A binder for ribosomal protein uL10 of Campylobacter jejuni faces a mixed chemical problem. The site is largely helical, with aliphatic and aromatic side chains lying among charged ones. A partner has to shield the greasy groups from water, accommodate the charges and hold its own fold.

Target sequence: MTRSEKVEIIAKLEEGFKASEAIVVCNYRGLSTKKLEELRNNARENNVKVQIVKNTLANIALNNSGKTGLVLKDTNIYLWGEDQLSVSKVAAKFEENNDKFEIKTAHIEGEVADVAKVKALAKMPSRNELLAMLLQVWNAPITNFTIGLNALKNKKESE

Starting minibinder, 80 residues: SMLELLDKHIAIEERLERMFEAQSRLIRKQLRKIAAAKEPSEKDERKLDRQLIKLWLIMVQMPAHRKQAIRELMEEEARQ

Predicted starting complex, target first:
């Protein structure tokens, strides 16, 4: 790969990363070409970019776009896009159906994020469902677990 | 010790409750703003969506922590 080709790759990555709410870094080792094409098609349908990139090039693009703090090891495939929910759903749903595909780390809304955050975003209910859940919470106290913990503490302290 | 575990989990739960209540207040305020607006604002709707994402991430932590707290307390009781 020429220096000119590396510069072009970095510039394109930097532009995409700068505009992105989420960048998800995954292990793809052992995936067939057919499965990789399936991932690319799923991502395209959801406005998510997918690319296999050497870590040295990805690091330059991440640093230049202000997406710092990721520790990149081994070979990686990168998923990114403007909508953190779309990126998270594409990555998490593909991982569920493909044992060889593994979410390793992410950069979401200015912070390094772990796998648990990506999976939580992938499971986020709709706007209306969340508002309905919030209304239910406003009708019932959320403090019941803490009340129980304090009752146990008070009993233990009196023994 | 059991008291140390209880103090730990009370502190974690109270922090999550405070985060939830603070985020809920922000969402309520944003809903009032949208309801009072003469015209729909795409900026205001996106802000609400981002606030709902933050609420969801807090909500996901609560059941996970509670399961862990119950497991640790039961294990400590069995050790006594």
């Amino acid at each position: 790969m020429t220096r000119s080709e590396k510069v072009e790759i970095i510039a394109k990555l930097e532009e995409g990363f700068k505009a992105s709410e989420a960048i998800v870094v995954c292990n793809y080792r052992g995936l067939s070409t057919k499965k990789l094409e399936e991932l690319r098609n799923n991502a395209r349908e959801n406005n998510v970019k997918v690319q296999i990139v050497k870590n040295t090039l990805a690091n330059i693009a991440l640093n230049n776009s202000g997406k710092t703090g990721l520790v990149l090891k081994d070979t990686n495939i990168y998923l990114w896009g403007e909508d953190q929910l779309s990126v998270s759903k594409v990555a998490a749903k593909f991982e569920e159906n493909n044992d060889k595909f593994e979410i390793k780390t992410a950069h979401i809304e200015g912070e390094v994020a772990d796998v648990a955050k990506v999976k939580a975003l992938a499971k986020m209910p709709s706007r209306n469902e969340l508002l309905a859940m919030l209304l239910q919470v406003w009708n019932a106290p959320i403090t019941n677990f803490t009340i129980g913990l304090n009752a146990l503490k008070n009993k233990k302290e009196s023994e | 010790s059991m008291l140390e575990l209880l103090d730990k989990h009370i502190a974690i739960e109270e922090r999550l409750e405070r985060m939830f209540e603070a985020q809920s207040r922000l969402i309520r305020k944003q809903l009032r703003k949208i309801a009072a607006a003469k015209e729909p604002s795409e900026k205001d709707e996106r802000k609400l969506d981002r606030q709902l994402i933050k609420l969801w991430l807090i909500m996901v932590q609560m059941p996970a922590h509670r399961k862990q707290a119950i497991r640790e307390l039961m294990e400590e009781e069995a050790r006594q």

Each mutant is made from the working design, meaning the best so far, and compared with it. Mutations always refer to the binder. All structures and binding effects here are computed estimates that still await experimental confirmation.

## Mutant 1: L3E

Is the L3E mutant worse at binding than the starting design?

Prediction: No, they are comparable. Glutamate replaces a hydrophobic side chain near the beginning of binder helix 1. Neither version can be placed reliably on the target, so there are no contacts to compare. L3 stays.

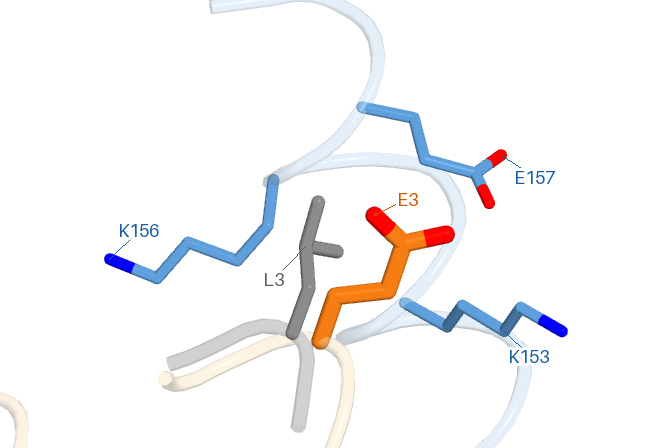
L3E near target K153, K156 and E157, with the old side chain gray, the new one orange and target residues blue. Only one of the repeated predictions is pictured each time, with dashes for its possible hydrogen bonds; only those that persist from model to model count as bonds in the text.

## Mutant 2: R66E

If the R66E mutant were made, would it lose its grip on the target?

Prediction: No, its grip would tighten greatly. The binder now has a credible placement, with E66 in helix 2 lying against target F145. E66 forms no salt bridge with the target, so the benefit may come from losing arginine's bulk or positive charge. R66E joins the working design.

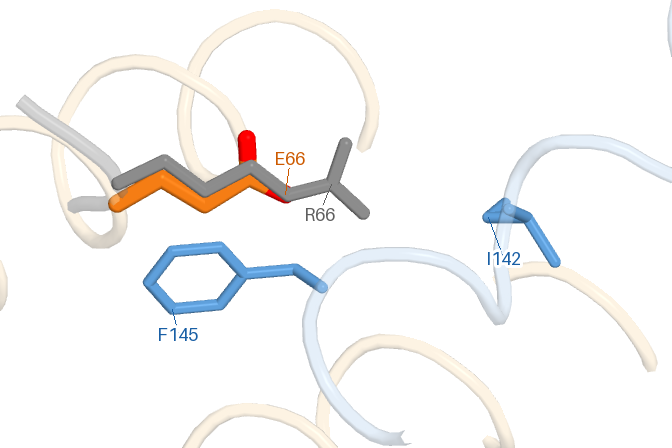
R66E with target I142 and F145.

## Mutant 3: W56M

Which binds more tightly, the W56M mutant or the working design?

Prediction: The working design, by a wide margin. In binder helix 2, W56 hydrogen-bonds to the backbone of target A120 and rests against K123, M124, P125 and L130. With methionine, the binder's placement becomes uncertain, probably because both the broad ring and its hydrogen-bond donor are gone. W56 stays.

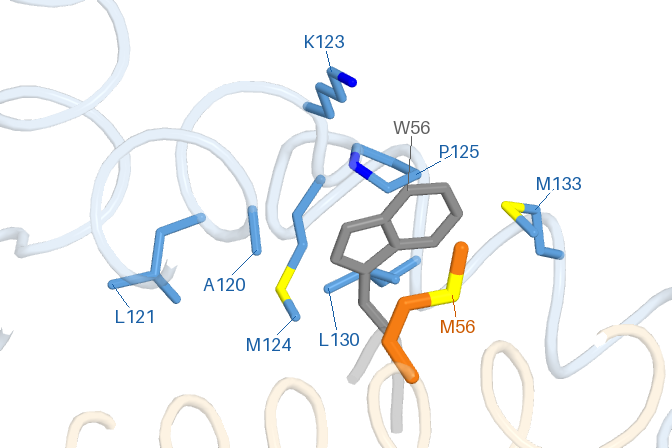
W56M among target A120, K123, M124, P125 and L130.

## Mutant 4: P63A

Does P63A improve the fit at the interface?

Prediction: Yes, binding improves. Neither residue keeps a lasting contact with the target, but elsewhere binder S24 gains a hydrogen bond to target W138, and binder L31 settles against the same ring. Proline disrupts helical backbone bonding, so alanine may regularize helix 2 and indirectly reposition helix 1. P63A is carried forward.

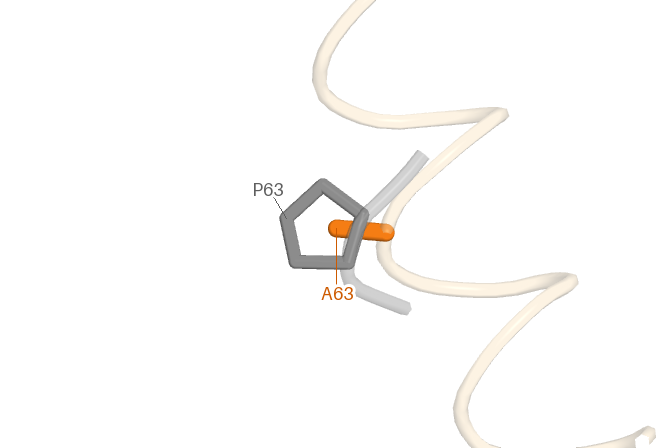
P63A, with no target residue near enough to be drawn.

## Mutant 5: E14N

Would E14N be a gain or a loss for binding?

Prediction: Neither. E14 in binder helix 1 leans on target T146, which the shorter, neutral asparagine only grazes. Binder L31 also slips off target W138. Neither contact seems decisive here, and E14 stays.

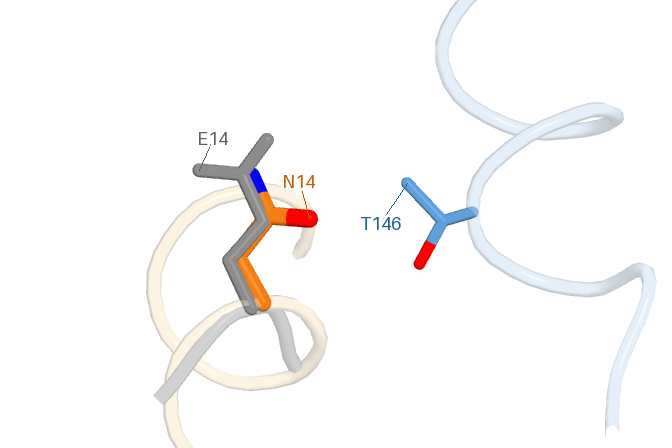
E14N beside target T146.

## Mutant 6: I53F

Is it true that I53F would impair recognition of the target?

Prediction: True, and severely. I53 in binder helix 2 fits against target Q84, L85 and M124. Phenylalanine leaves L85 and reaches target E109, K117 and L121. Binder F20 and R50 gain contacts, but binder L48 loses target R127 and binder L57 loses target L121. The larger ring may force a poorer seating despite its new contacts. I53 stays.

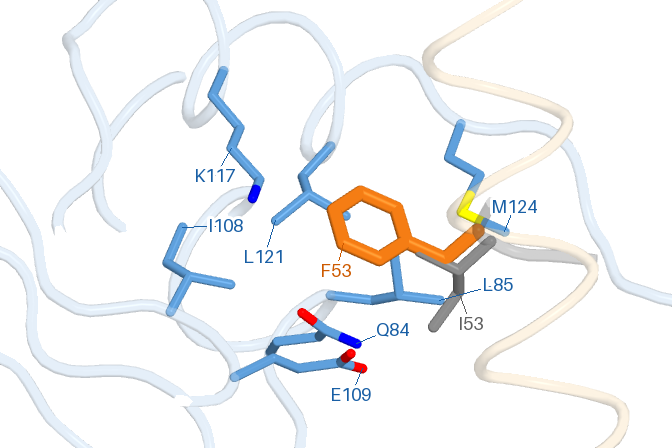
I53F among target Q84, L85, E109, K117, L121 and M124.

## Mutant 7: L6F

Does the L6F mutant bind less well than the working design?

Prediction: No, they are about level. Leucine and phenylalanine at this helix 1 position both touch target L149, L152 and K153. The patch apparently accepts an aromatic ring without rewarding it, so L6 stays.

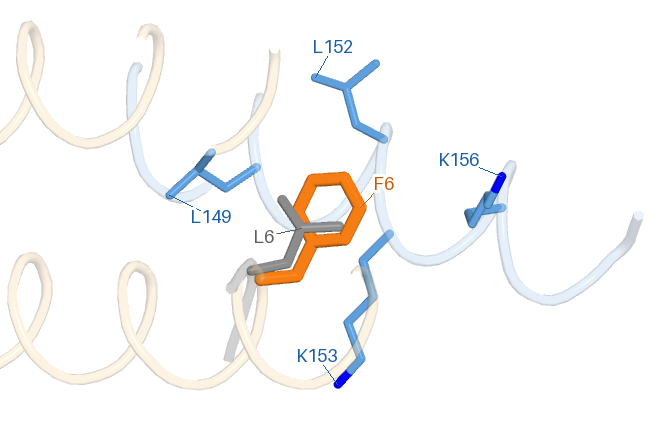
L6F with target L149, L152, K153 and K156.

## Mutant 8: I27V

Would I27V loosen the binder's hold?

Prediction: No, the hold would tighten. I27 in helix 1 contacts target L134, whereas the smaller valine contacts W138. Binder F20 now reaches target L134, binder S24 lies against target W138, and binder M59 meets target L130, although binder L52 leaves target R127. Removing one carbon may let neighboring surfaces settle together. I27V is carried forward.

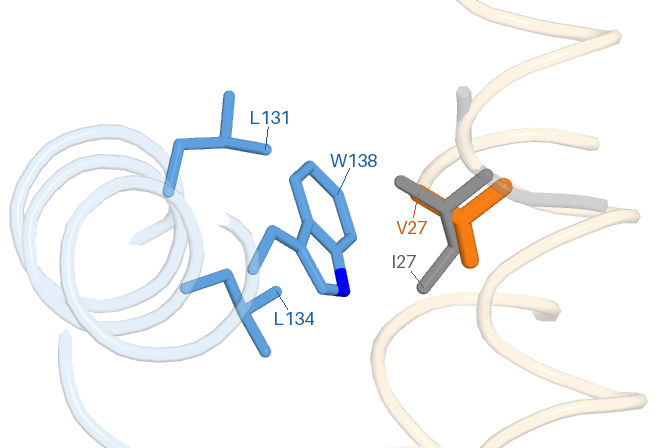
I27V with target L131, L134 and W138.

## Mutant 9: W56Y

Between the W56Y mutant and the working design, which is the tighter binder?

Prediction: The working design. Tyrosine preserves the hydrogen bond to the target A120 backbone and the contacts with M124, P125 and L130, but leans on A120 instead of K123. Binder M59 loses target L130, while binder F20 gains target I142. A smaller aromatic donor seems to replace tryptophan only in part, though more fully than methionine. W56 stays.

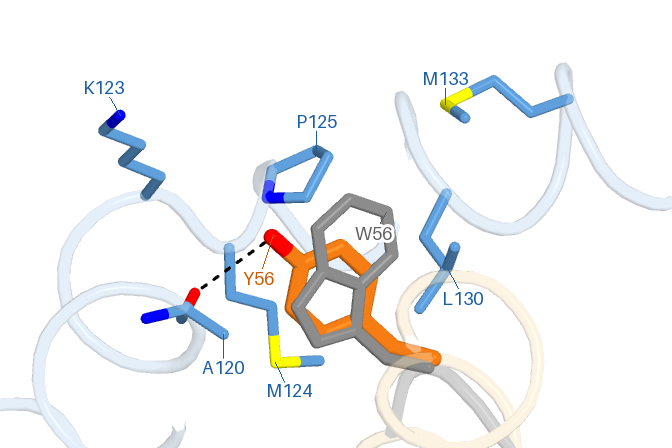
W56Y among target A120, K123, M124, P125 and L130.

## Mutant 10: L3R

Does L3R make the two surfaces more complementary?

Prediction: No, binding is essentially unchanged. Binder L3 touches target E157, and arginine keeps that contact while adding a salt bridge. Near the ends of both chains, the attraction may be offset by the cost of shedding water and ordering flexible side chains. L3 stays.

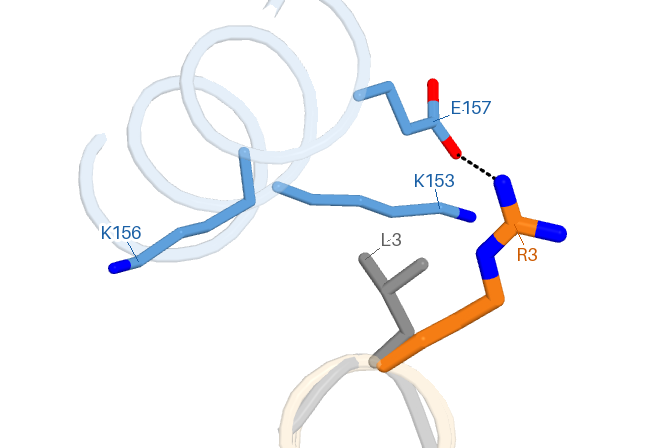
L3R near target K153, K156 and E157.

## Mutant 11: L52I

Would binding gain or lose from L52I?

Prediction: It would lose heavily. Both isomers, in binder helix 2, contact target L130 and L131. Yet binder S24 and V27 come away from target W138, breaking the S24 hydrogen bond, while binder F20 and M62 pick up target I142. Isoleucine branches next to the backbone, which may shift how the binder sits. L52 stays.

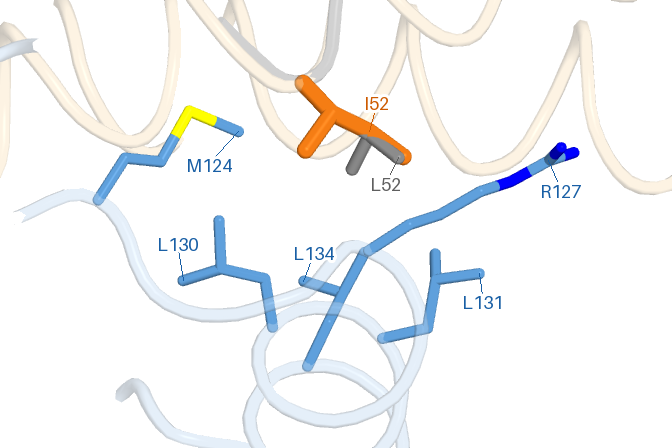
L52I among target R127, L130, L131 and L134.

## Mutant 12: S24N

Would it be fair to say that S24N impairs recognition?

Prediction: Yes, recognition suffers. Like serine, asparagine in binder helix 1 touches target W138 and hydrogen-bonds to it. However, binder V27 loses that tryptophan and binder M59 loses target L134. The larger side chain may keep its own bond while holding other residues away. S24 stays.

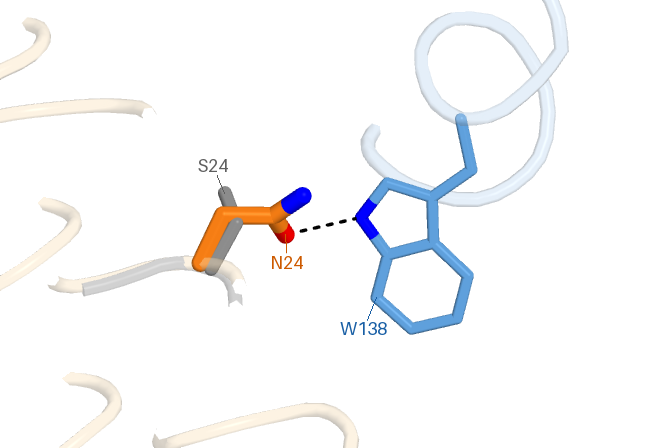
S24N beside target W138.

## Mutant 13: L6I

Is the L6I mutant a weaker binder than the working design?

Prediction: No, the two are similar. Isoleucine retains leucine's contacts with target L152 and K153, although binder I10 parts from K153. Together with L6F, this suggests that position 6 tolerates several hydrophobic shapes. L6 stays.

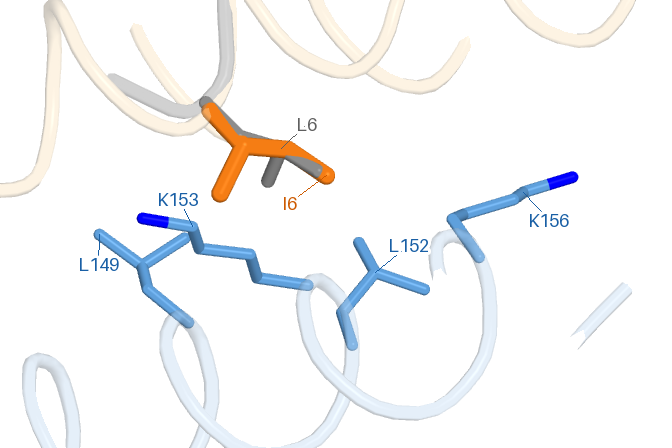
L6I with target L149, L152, K153 and K156.

## Mutant 14: L52V

Would a binder carrying L52V lose grip?

Prediction: Yes, its grip would loosen sharply. Valine keeps target L130 but exchanges L131 for M124 and R127. Binder F20 gains target I142, while binder M59 loses target L134. Hydrogen bonds disappear between binder S24 and target W138, and between the binder E45 backbone and target R127. As with isoleucine, branching beside the backbone seems ill suited here. L52 stays.

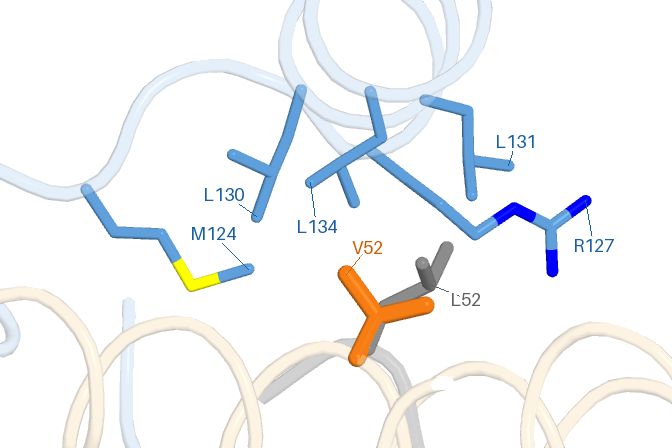
L52V among target M124, R127, L130 and L131.

## Mutant 15: E13F

Which holds the target more firmly, the E13F mutant or the working design?

Prediction: The working design does. Glutamate and phenylalanine in binder helix 1 both lie against target F145, so the contacts do not explain the difference. Pairing aromatic rings is no guarantee of a benefit. E13 stays.

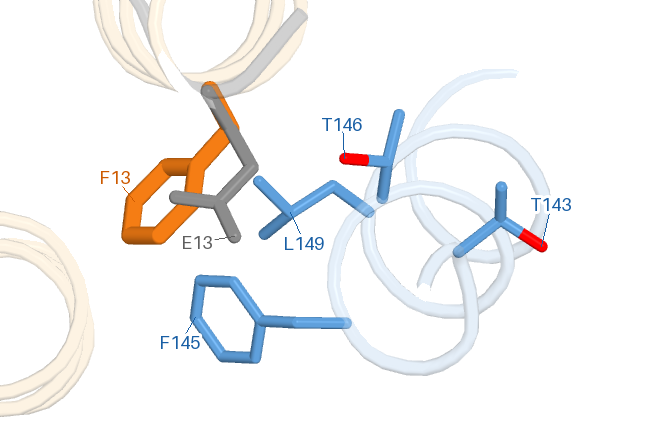
E13F with target T143, F145, T146 and L149.

## Mutant 16: L55V

Does L55V give a better match to the target surface?

Prediction: Yes, binding improves. Valine in binder helix 2 touches target L134 just as leucine does, leaving the gain unexplained by contacts. The same substitution is costly at position 52, only a helical turn away, so its effect depends on the surroundings. L55V is carried forward.

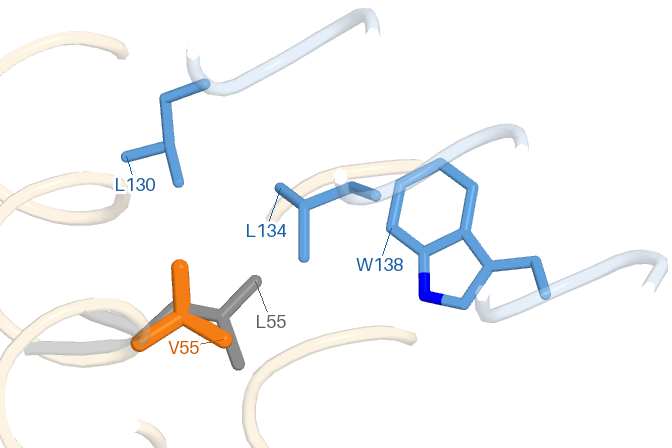
L55V with target L130, L134 and W138.

## Mutant 17: E66P

Is E66P a gain or a loss for binding?

Prediction: A loss. Proline maintains glutamate's contact with target F145, but binder E14 leaves target T146. Proline lacks the backbone hydrogen that a helix uses for bonding, so it may distort helix 2 even though it avoids arginine's bulk and charge. E66 stays.

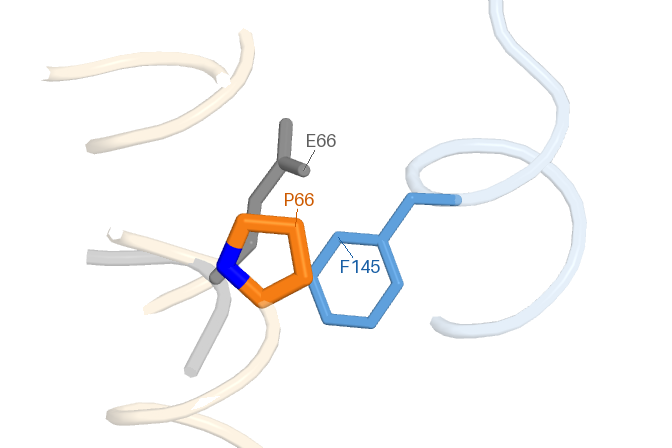
E66P beside target F145.

## Mutant 18: E14N

With I27V+L55V now present, is it true that E14N would impair recognition?

Prediction: Not true; recognition holds steady. Asparagine again only brushes target T146, where glutamate makes fuller contact. The same result in two backgrounds suggests that this contact contributes little. E14 stays.

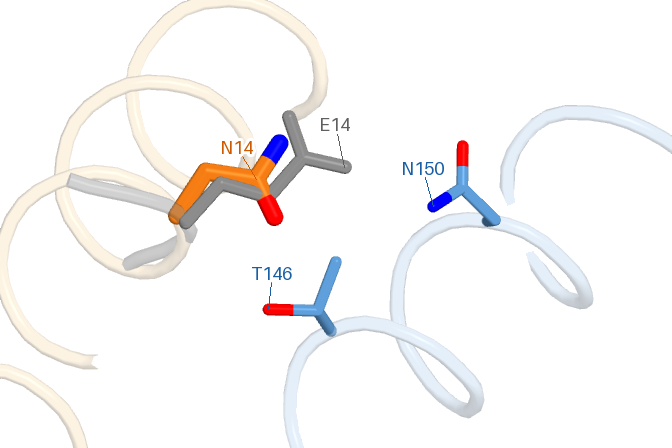
E14N with target T146 and N150.

## The resulting design

The best design overall is I27V+L55V+P63A+R66E, which is predicted to bind far better than the start and has a confidently modelled interface.

Final sequence: SMLELLDKHIAIEERLERMFEAQSRLVRKQLRKIAAAKEPSEKDERKLDRQLIKVWLIMVQMAAHEKQAIRELMEEEARQ

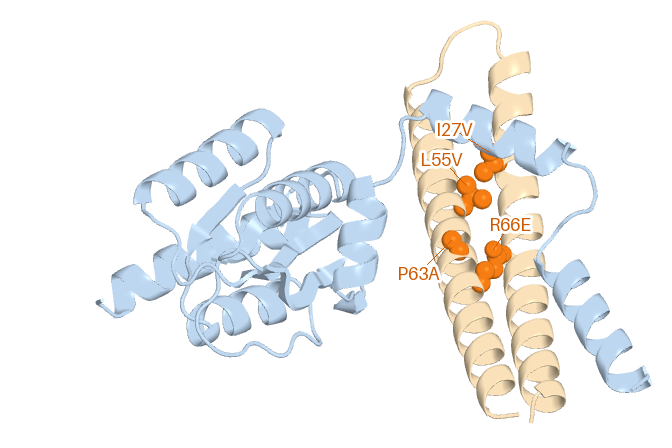
The whole final complex, with the target pale blue, the binder pale orange and side chains that differ from the start as orange spheres.

## What this target wants

In binder helix 2, the predictions favor hydrophobic side chains of particular shapes. Tryptophan at 56 covers the target surface around M124, P125 and L130 while bonding to the A120 backbone. Leucine at 52 fits target L130 and L131, and isoleucine at 53 fits target Q84, L85 and M124. Valine is preferred to leucine at 55, beside target L134.

Binder helix 1 gathers F20, S24, V27, R28 and L31 around target W138. At the positions varied here, the smaller side chain is favored: serine for the hydrogen bond at 24, and valine at 27. Beside target F145, glutamate is the best residue tried at both binder 13 and 66. Modelled salt bridges join binder D7 to target K153, binder E45 and D49 to target R127, and binder R46 to target E21, though no mutant tests them directly. Binder positions 3, 6 and 14 tolerate the replacements tried.

The predictions argue against proline at binder 63 or 66, arginine at 66, phenylalanine at 13 or 53, branching beside the backbone at 52, and smaller substitutes for W56. They favor an uninterrupted helix 2 and side chains sized to let the binder meet target L130, L134 and W138 together.